The target was bacterial thioredoxin.

Target sequence: MMFFKKKKAKVKAVELTDANFDDIVMAENRPMLIDFWAPWCGPCKVMGPIVDELARELEATAFVAKINVDQNPKLSQHFQIRSIPTFLLVHNQQVVQRFQGMVPKPQLKQLLEELAAHAPVEDEEE

Starting binder, a nanobody (both chains numbered sequentially): QVQLVESGGGLVQVGGSLRLSCVVSGSLFSLSGVGWYRQAPGKRREMVADINYLGSTNYAGSVKGRFTISRDNAKKTSYLQMNNVKPEDTGVYYCRLSLVLEYWGQGTQVTVSS

Backbone model:
Amino acid sequence: MMFFKKKKAKVKAVELTDANFDDIVMAENRPMLIDFWAPWCGPCKVMGPIVDELARELEATAFVAKINVDQNPKLSQHFQIRSIPTFLLVHNQQVVQRFQGMVPKPQLKQLLEELAAHAPVEDEEE
Amino acid sequence: QVQLVESGGGLVQVGGSLRLSCVVSGSLFSLSGVGWYRQAPGKRREMVADINYLGSTNYAGSVKGRFTISRDNAKKTSYLQMNNVKPEDTGVYYCRLSLVLEYWGQGTQVTVSS
């Protein structure tokens, strides 16, 4: 008789880097939330645990990731990150929305759930 | 796997026009920058035009005002419209897709004749 234990959730936002971004994103089909942050950024440190909660709560339906802008200058330059935190929402391999500054958890969660459900999102288009 | 296929090259008369296409397979197109480069025999590969993921463009001085780069994310295709071509535009034209890594097509030949 096989014992099935619920796996203890250690899910956190995935760390994306200049080394792994292309490969990971190429393989990912879920809606994505990407948090651009740095250790010296007070608001970023407030958002960090919140982003990890989203990663855990939405594990089945969304891909949630972080990019440290100090350690990843190619990604920061490519996406033209000029302030932090910055959040990118990515759906069907397109940036569908870009937020500068802190964003309430419920808003991020709702947007990701709507994208995952194939519902139209009435946000700025690329 | 990312693959880039250029097309639309060929023979064109001085002052004429030609449109090159670069079709990209794979999921990275819309997040990536696209560039067109060219190489004449005995010369280094040089940038012609590029367009970033937001649609902002840059051009080499030698083609500014004559060439136009564009992208269609739905078709995963970039176009290079070449107008008023000159003999110095002769060469192999390569499409480049870039995010953190860069990916290249095999090239398409453009030959400008008088």

All structures and effects on binding described here came from computation, not from experiment.

## Mutant 1: S32N

Once S32N was made, the binder was predicted to grip the target far more loosely than the incumbent, the best design so far and at this point the starting one. Ser32, in the binder's CDR1 loop, had only grazed the target's His78, yet asparagine left the complex without a reliable pose. So faint a contact does not explain the loss, though the position may have had little room for a larger side chain.

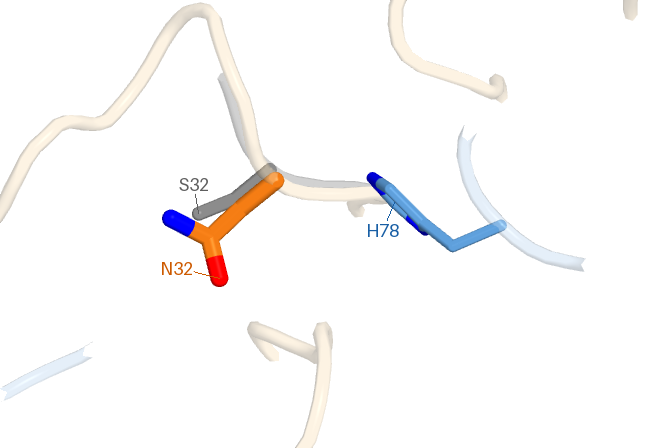
The S32N edit near the target's His78, with the old side chain in gray, the new one in orange and the target in blue. The close-ups each come from a single predicted structure, whose polar contacts are dashed; only those that persist from model to model count as bonds in the text.

## Mutant 2: L31K

L31K greatly diminished predicted binding. Leu31, also in CDR1, had rested against the target's Gln93 while its backbone hydrogen-bonded to the target's His78. With lysine, no convincing arrangement of the two proteins emerged. Lysine offers the same backbone, so the likelier problem was trading a branched, greasy side chain for a flexible, charged one.

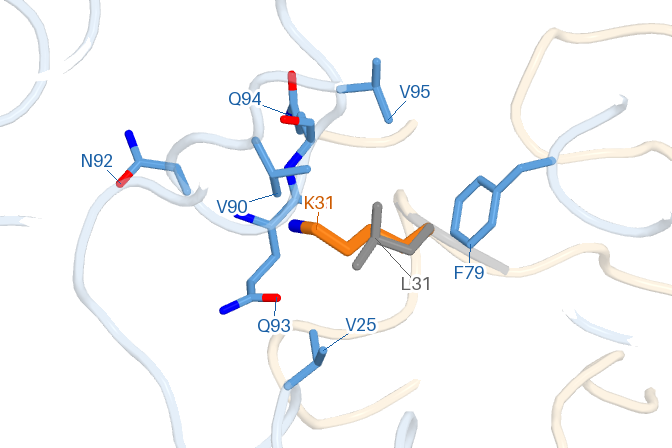
L31K laid onto the earlier design's pose, with target residues including Val25, Phe79, Val90, Gln93 and Gln94.

## Mutant 3: L101R

The computed effect of L101R on affinity was beneficial. In CDR3, the arginine kept leucine's packing and backbone hydrogen bond with the target's Asp22, and added a salt bridge to neighboring Asp23. A positive charge beside this acidic stretch of helix probably accounted for the gain. Elsewhere, the binder's Leu31 picked up the target's Gln94, while its Tyr53 lost contact with His78. This mutant became the incumbent.

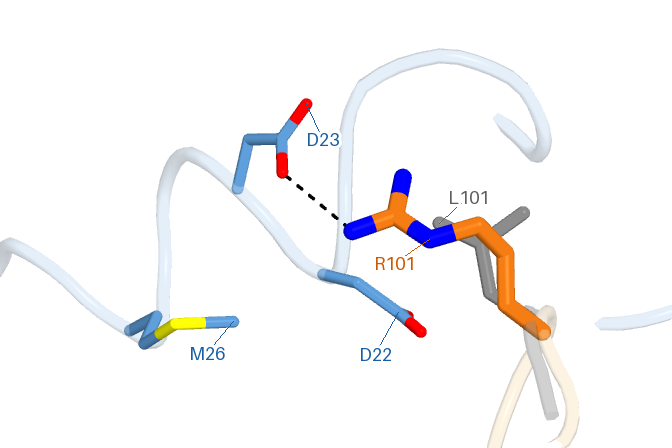
L101R beside the target's Asp22, Asp23 and Met26.

## Mutant 4: Y53T

Y53T came out as unfavorable for predicted binding. Tyr53, in CDR2, had lain against the target's Phe79 and Val95 and made hydrogen bonds to Arg98 and the Phe79 backbone. Threonine merely brushed the target's His78, and the binder's Leu99 also lost touch with Phe79. The short side chain apparently could not stand in for a broad ring with a hydroxyl at its far end.

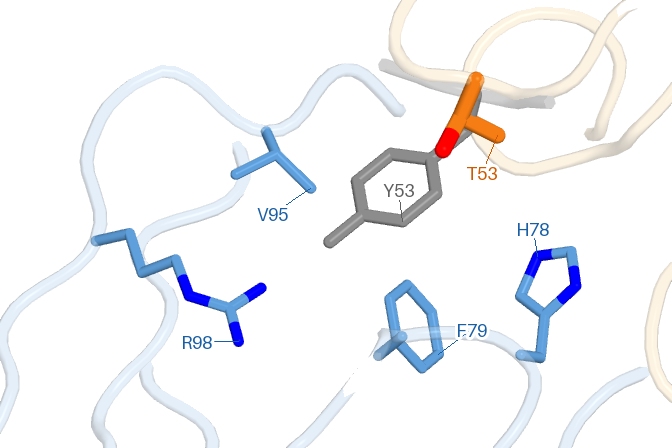
Y53T with the target's His78, Phe79, Val95 and Arg98.

## Mutant 5: Y103G

For Y103G, the model expected binding to fall sharply. Tyr103, at the end of CDR3, had made a hydrogen bond to the target's Asp22, and with glycine the complex could not be placed with confidence. Glycine removes the whole side chain and also loosens the backbone, so this mutant alone could not show whether the hydrogen bond was what mattered.

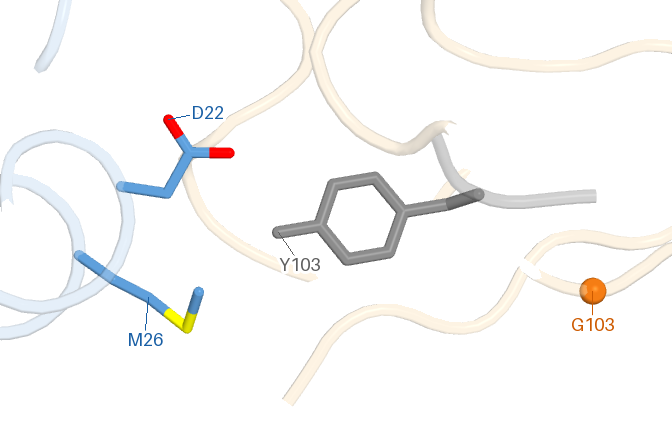
Y103G laid onto the earlier design's pose, near the target's Asp22 and Met26.

## Mutant 6: Y103H

With Y103H in place, the binder was predicted to hold the target about as tightly as the incumbent did. Histidine gave up the hydrogen bond to the target's Asp22 and formed no lasting contact of its own, while the binder's Leu28 gained contact with the target's Val25. That bond therefore looked dispensable, and glycine had more likely suffered from losing a ring that supported the loop. The incumbent kept Tyr103.

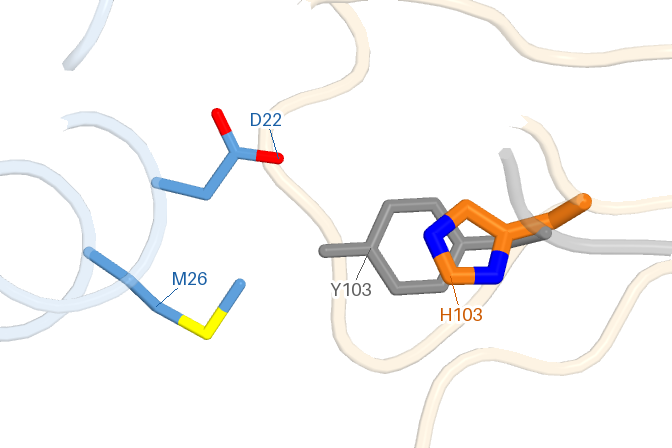
Y103H near the target's Asp22 and Met26.

## Mutant 7: L99F

Modelled binding was much weakened by L99F. Leu99, in CDR3, had nestled among the target's Phe21, Asp22, His78 and Phe79, bridging two helical segments. Phenylalanine might seem a natural partner for those aromatic residues, but it yielded no trustworthy pose. A rigid, flat ring probably could not fit the space that branched leucine had filled.

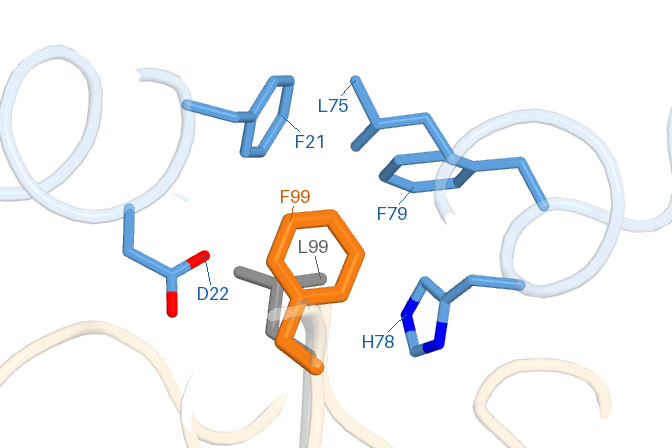
L99F among the target's Phe21, Asp22, Leu75, His78 and Phe79.

## Mutant 8: L28S

The expected effect of L28S on affinity was detrimental. Leu28, in CDR1, had leaned on the target's Asp22 and Met26, and serine exchanged that packing for a hydrogen bond to Gln93. The binder's Ser27 also lost its hold on the target's Met26 backbone and Gln93, and its Tyr103 let go of Asp22. The new polar contact seemed poor payment for a hydrophobic anchor that had helped position its neighbors.

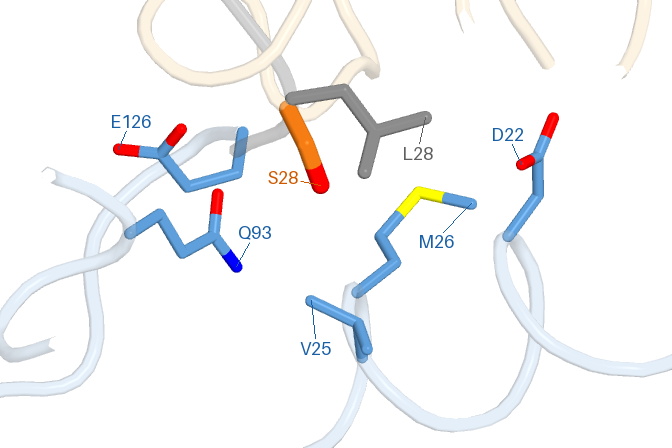
L28S with target residues including Asp22, Val25, Met26 and Gln93.

## Mutant 9: S98M

S98M registered as neutral for predicted binding. Serine and methionine alike only skimmed the target's His78 from this CDR3 position, although the binder's Leu31 gained contact with the target's Val90. The extra hydrophobic length presumably found little target surface to cover. The incumbent kept Ser98.

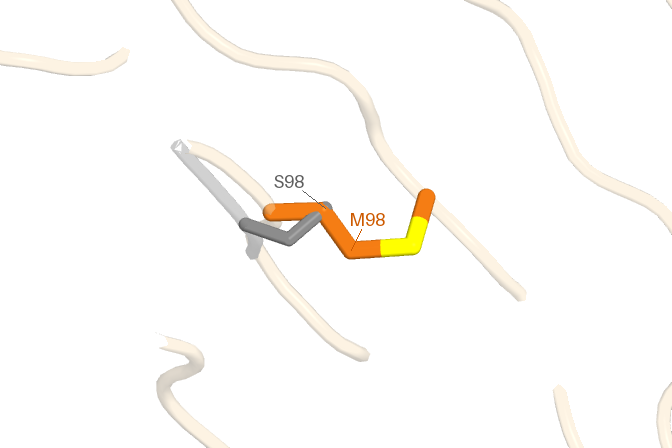
S98M, with no target residue close enough to be drawn.

## Mutant 10: Y53K

With Y53K, the model expected a steep drop in binding. No dependable pose remained to replace the one in which the binder's tyrosine had engaged the target's Phe79, Val95 and Arg98. Lysine has the length that threonine lacked but no aromatic face, and it would bring a positive charge close to Arg98. Reach alone was apparently not enough.

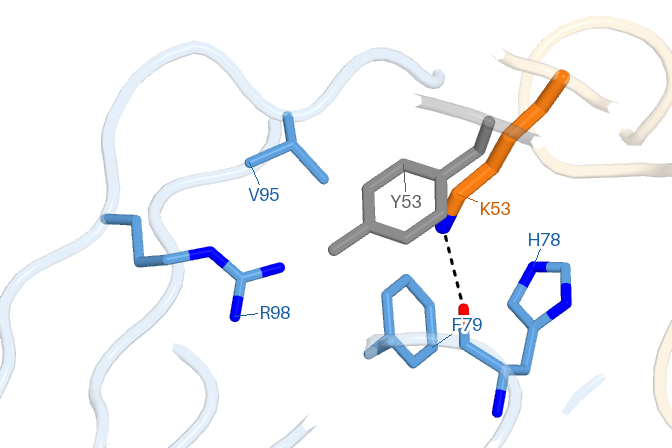
Y53K near the target's His78, Phe79, Val95 and Arg98.

## Mutant 11: L99R

Once L99R was introduced, the predicted grip was looser than the incumbent's. Arginine still lay against the target's Phe21 and His78 and formed a salt bridge with Asp22, but it lost Phe79. The binder's CDR1 contacts shifted too: Ser27 released the target's Met26 and Gln93, Leu28 picked up Val25 and Gln93, and Leu31 traded Gln94 for Val90.

Arginine's flexibility may explain why it fared less badly than phenylalanine. Even so, a salt bridge did not appear to make up for leucine's fit in this largely aromatic patch.

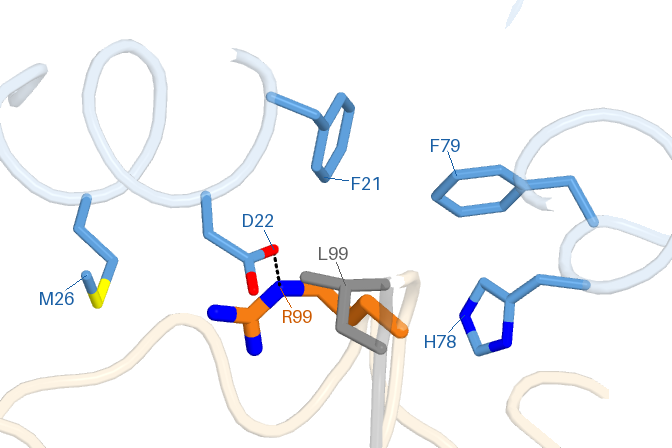
L99R with the target's Phe21, Asp22, Met26, His78 and Phe79.

## Mutant 12: L31Q

L31Q cut predicted binding severely. The binder's Leu31 had been packing against the target's Gln93 and Gln94, with its backbone bonded to His78, and glutamine left the pose uncertain. Since a neutral polar side chain fared much as lysine had, charge could not be the whole explanation. The position seemed to need hydrophobic character, perhaps because the target's Val25, Phe79 and Val90 lay nearby.

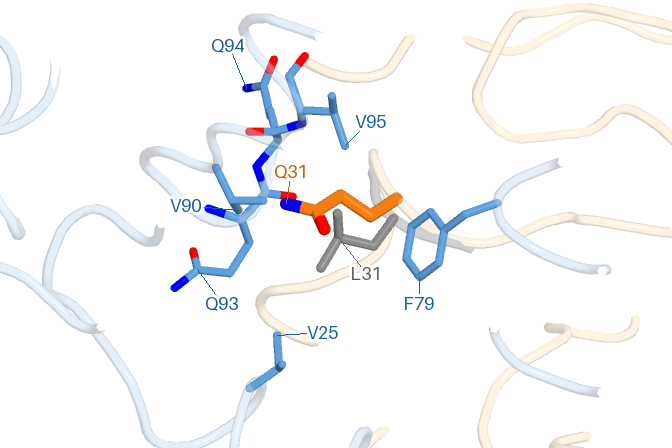
L31Q laid onto the earlier design's pose, with target residues including Phe79, Val90, Gln93 and Gln94.

## Mutant 13: V100H

The modelled effect of V100H on affinity was strongly detrimental. Val100, in CDR3, had sat against the target's Asp18, Lys74 and Leu75. Histidine touched Asp18 and Asp22 and hydrogen-bonded to the Asp18 backbone, but lost Lys74 and Leu75. The ring was probably too bulky to settle where valine had, and the added hydrogen bond did not compensate.

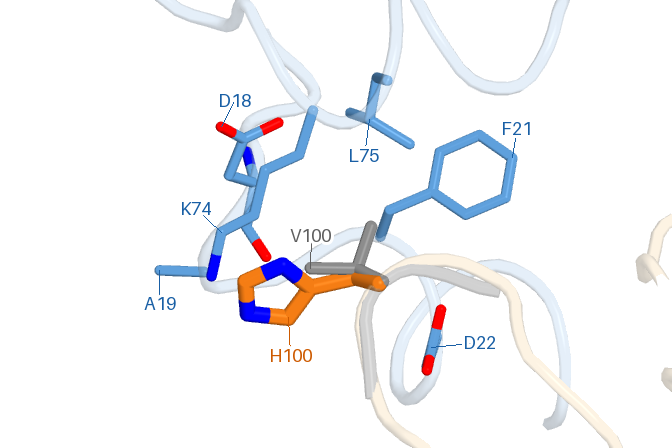
V100H with target residues including Asp18, Asp22, Lys74 and Leu75.

## Mutant 14: Y53H

Y53H was computed to be highly unfavorable for binding, and it gave no credible pose. Histidine is aromatic and can form hydrogen bonds, but it is shorter and more polar than tyrosine. It probably could not cover the target's Phe79 and Val95 while also reaching Arg98. Together with threonine and lysine, it suggested that this binder position needed tyrosine's combination of ring, length and polar tip.

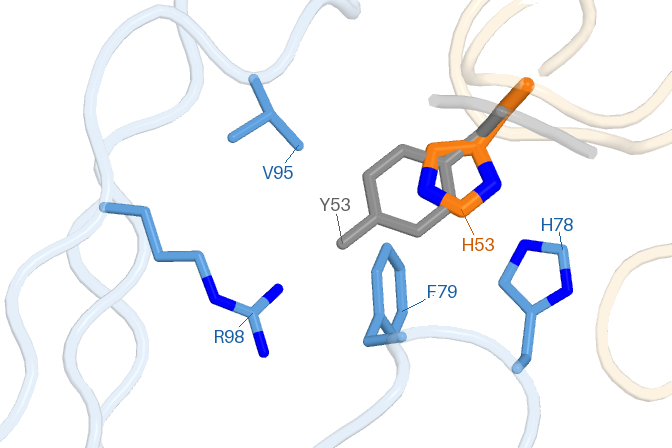
Y53H beside the target's His78, Phe79, Val95 and Arg98.

## Mutant 15: S27N

For S27N, the model expected binding to rise. Ser27, in CDR1, had hydrogen-bonded to the target's Met26 backbone and rested on Gln93. Asparagine preserved both interactions and also packed against Met26. The somewhat larger polar side chain seemed to add contact without giving anything up. This mutant, carrying S27N along with L101R, became the incumbent.

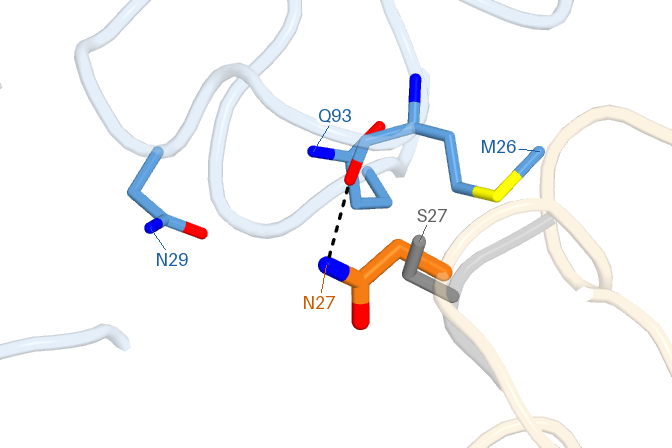
S27N with the target's Met26, Asn29 and Gln93.

## Mutant 16: S32D

After S32D, the binder's predicted hold was much looser than the incumbent's. Aspartate, like serine, made only glancing contact with the target's His78, and the changes appeared elsewhere. The binder's Val2 lost the target's Met26, its Leu99 stopped packing on Asp22, and its Val100 lost a backbone hydrogen bond to Asp22, though Leu28 gained Val25.

Because neutral asparagine had also fared badly, size or shape seemed a likelier cause than charge alone. Ser32 may have helped the binder's loops sit properly.

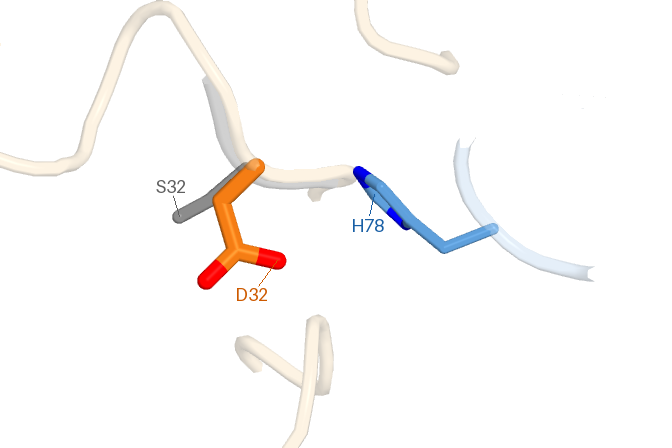
S32D near the target's His78.

## Mutant 17: V100S

Predicted binding was enhanced by V100S. Serine retained valine's contacts with the target's Asp18 and Leu75, as well as the backbone hydrogen bond to Asp22. It added hydrogen bonds to the Asp18 backbone and to Asp22, while contact with Lys74 lapsed, as did that between the binder's framework residue Val2 and the target's Met26.

Histidine had also bonded to Asp18, so the difference was probably that a small hydroxyl could do so while staying close to Leu75. This mutant became the incumbent, keeping S27N and L101R.

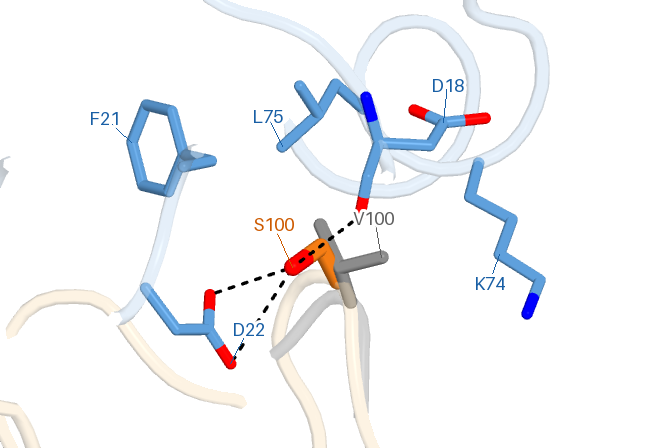
V100S with the target's Asp18, Phe21, Asp22, Lys74 and Leu75.

## Mutant 18: L28Y

The predicted effect of L28Y on affinity was a large loss. Tyrosine stayed on the target's Met26 but lost leucine's contact with Asp22. The binder's Asn27 stopped packing on Met26, its Leu99 left Phe79, and its Arg101 lost a hydrogen bond to the target's Ala19 backbone. New contacts from the binder's Val2 to Met26 and Leu31 to Val90 did not offset this. With serine apparently too small and tyrosine too large, a medium hydrophobic side chain seemed the best fit.

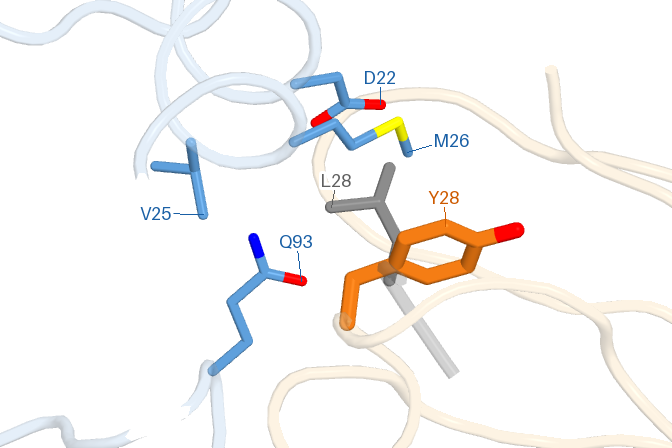
L28Y with the target's Asp22, Val25, Met26 and Gln93.

## What the target wanted

The best design overall was mutant 17, which combined S27N, V100S and L101R. It was predicted to bind far better than the starting nanobody, and its interface was modelled with confidence.

Final sequence: QVQLVESGGGLVQVGGSLRLSCVVSGNLFSLSGVGWYRQAPGKRREMVADINYLGSTNYAGSVKGRFTISRDNAKKTSYLQMNNVKPEDTGVYYCRLSLSREYWGQGTQVTVSS

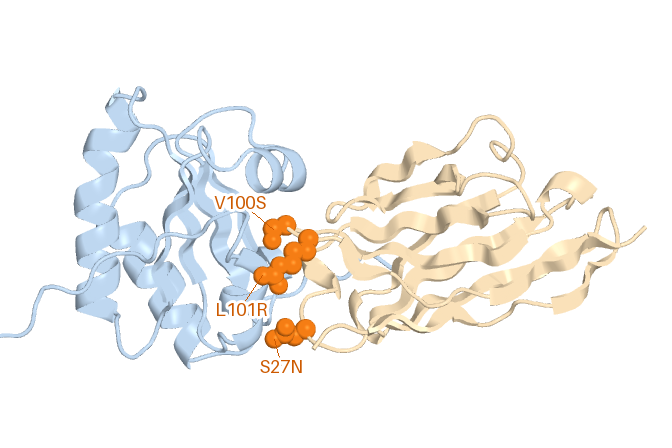
The whole final complex, with the target in pale blue, the binder in pale orange and the side chains that differ from the start as orange spheres.

The predictions favored a hydrophobic core held in place by the binder's leucines: Leu99 among the target's Phe21, His78 and Phe79, Leu28 on Asp22 and Met26, and Leu31 against Gln93 and Gln94. They also favored tyrosine at binder position 53, where it covered the target's Phe79 and Val95 and reached Arg98.

The predicted gains came from polar side chains around that core that preserved most existing contacts and added to them. The target's acidic stretch suited a small hydrogen-bond donor at binder position 100, facing Asp18 and Asp22, and a positive charge at 101, facing Asp23. The target's Met26 suited asparagine at binder position 27. Binder position 98 tolerated methionine, and 103 accepted histidine in place of tyrosine.

The predictions argued against bulky rings at binder positions 28, 99 and 100, polar or charged replacements for the core leucines, enlarging Ser32, and stripping position 103 down to glycine. Above all, they disfavored gaining a hydrogen bond or salt bridge at the cost of the packing that held the loops against the target.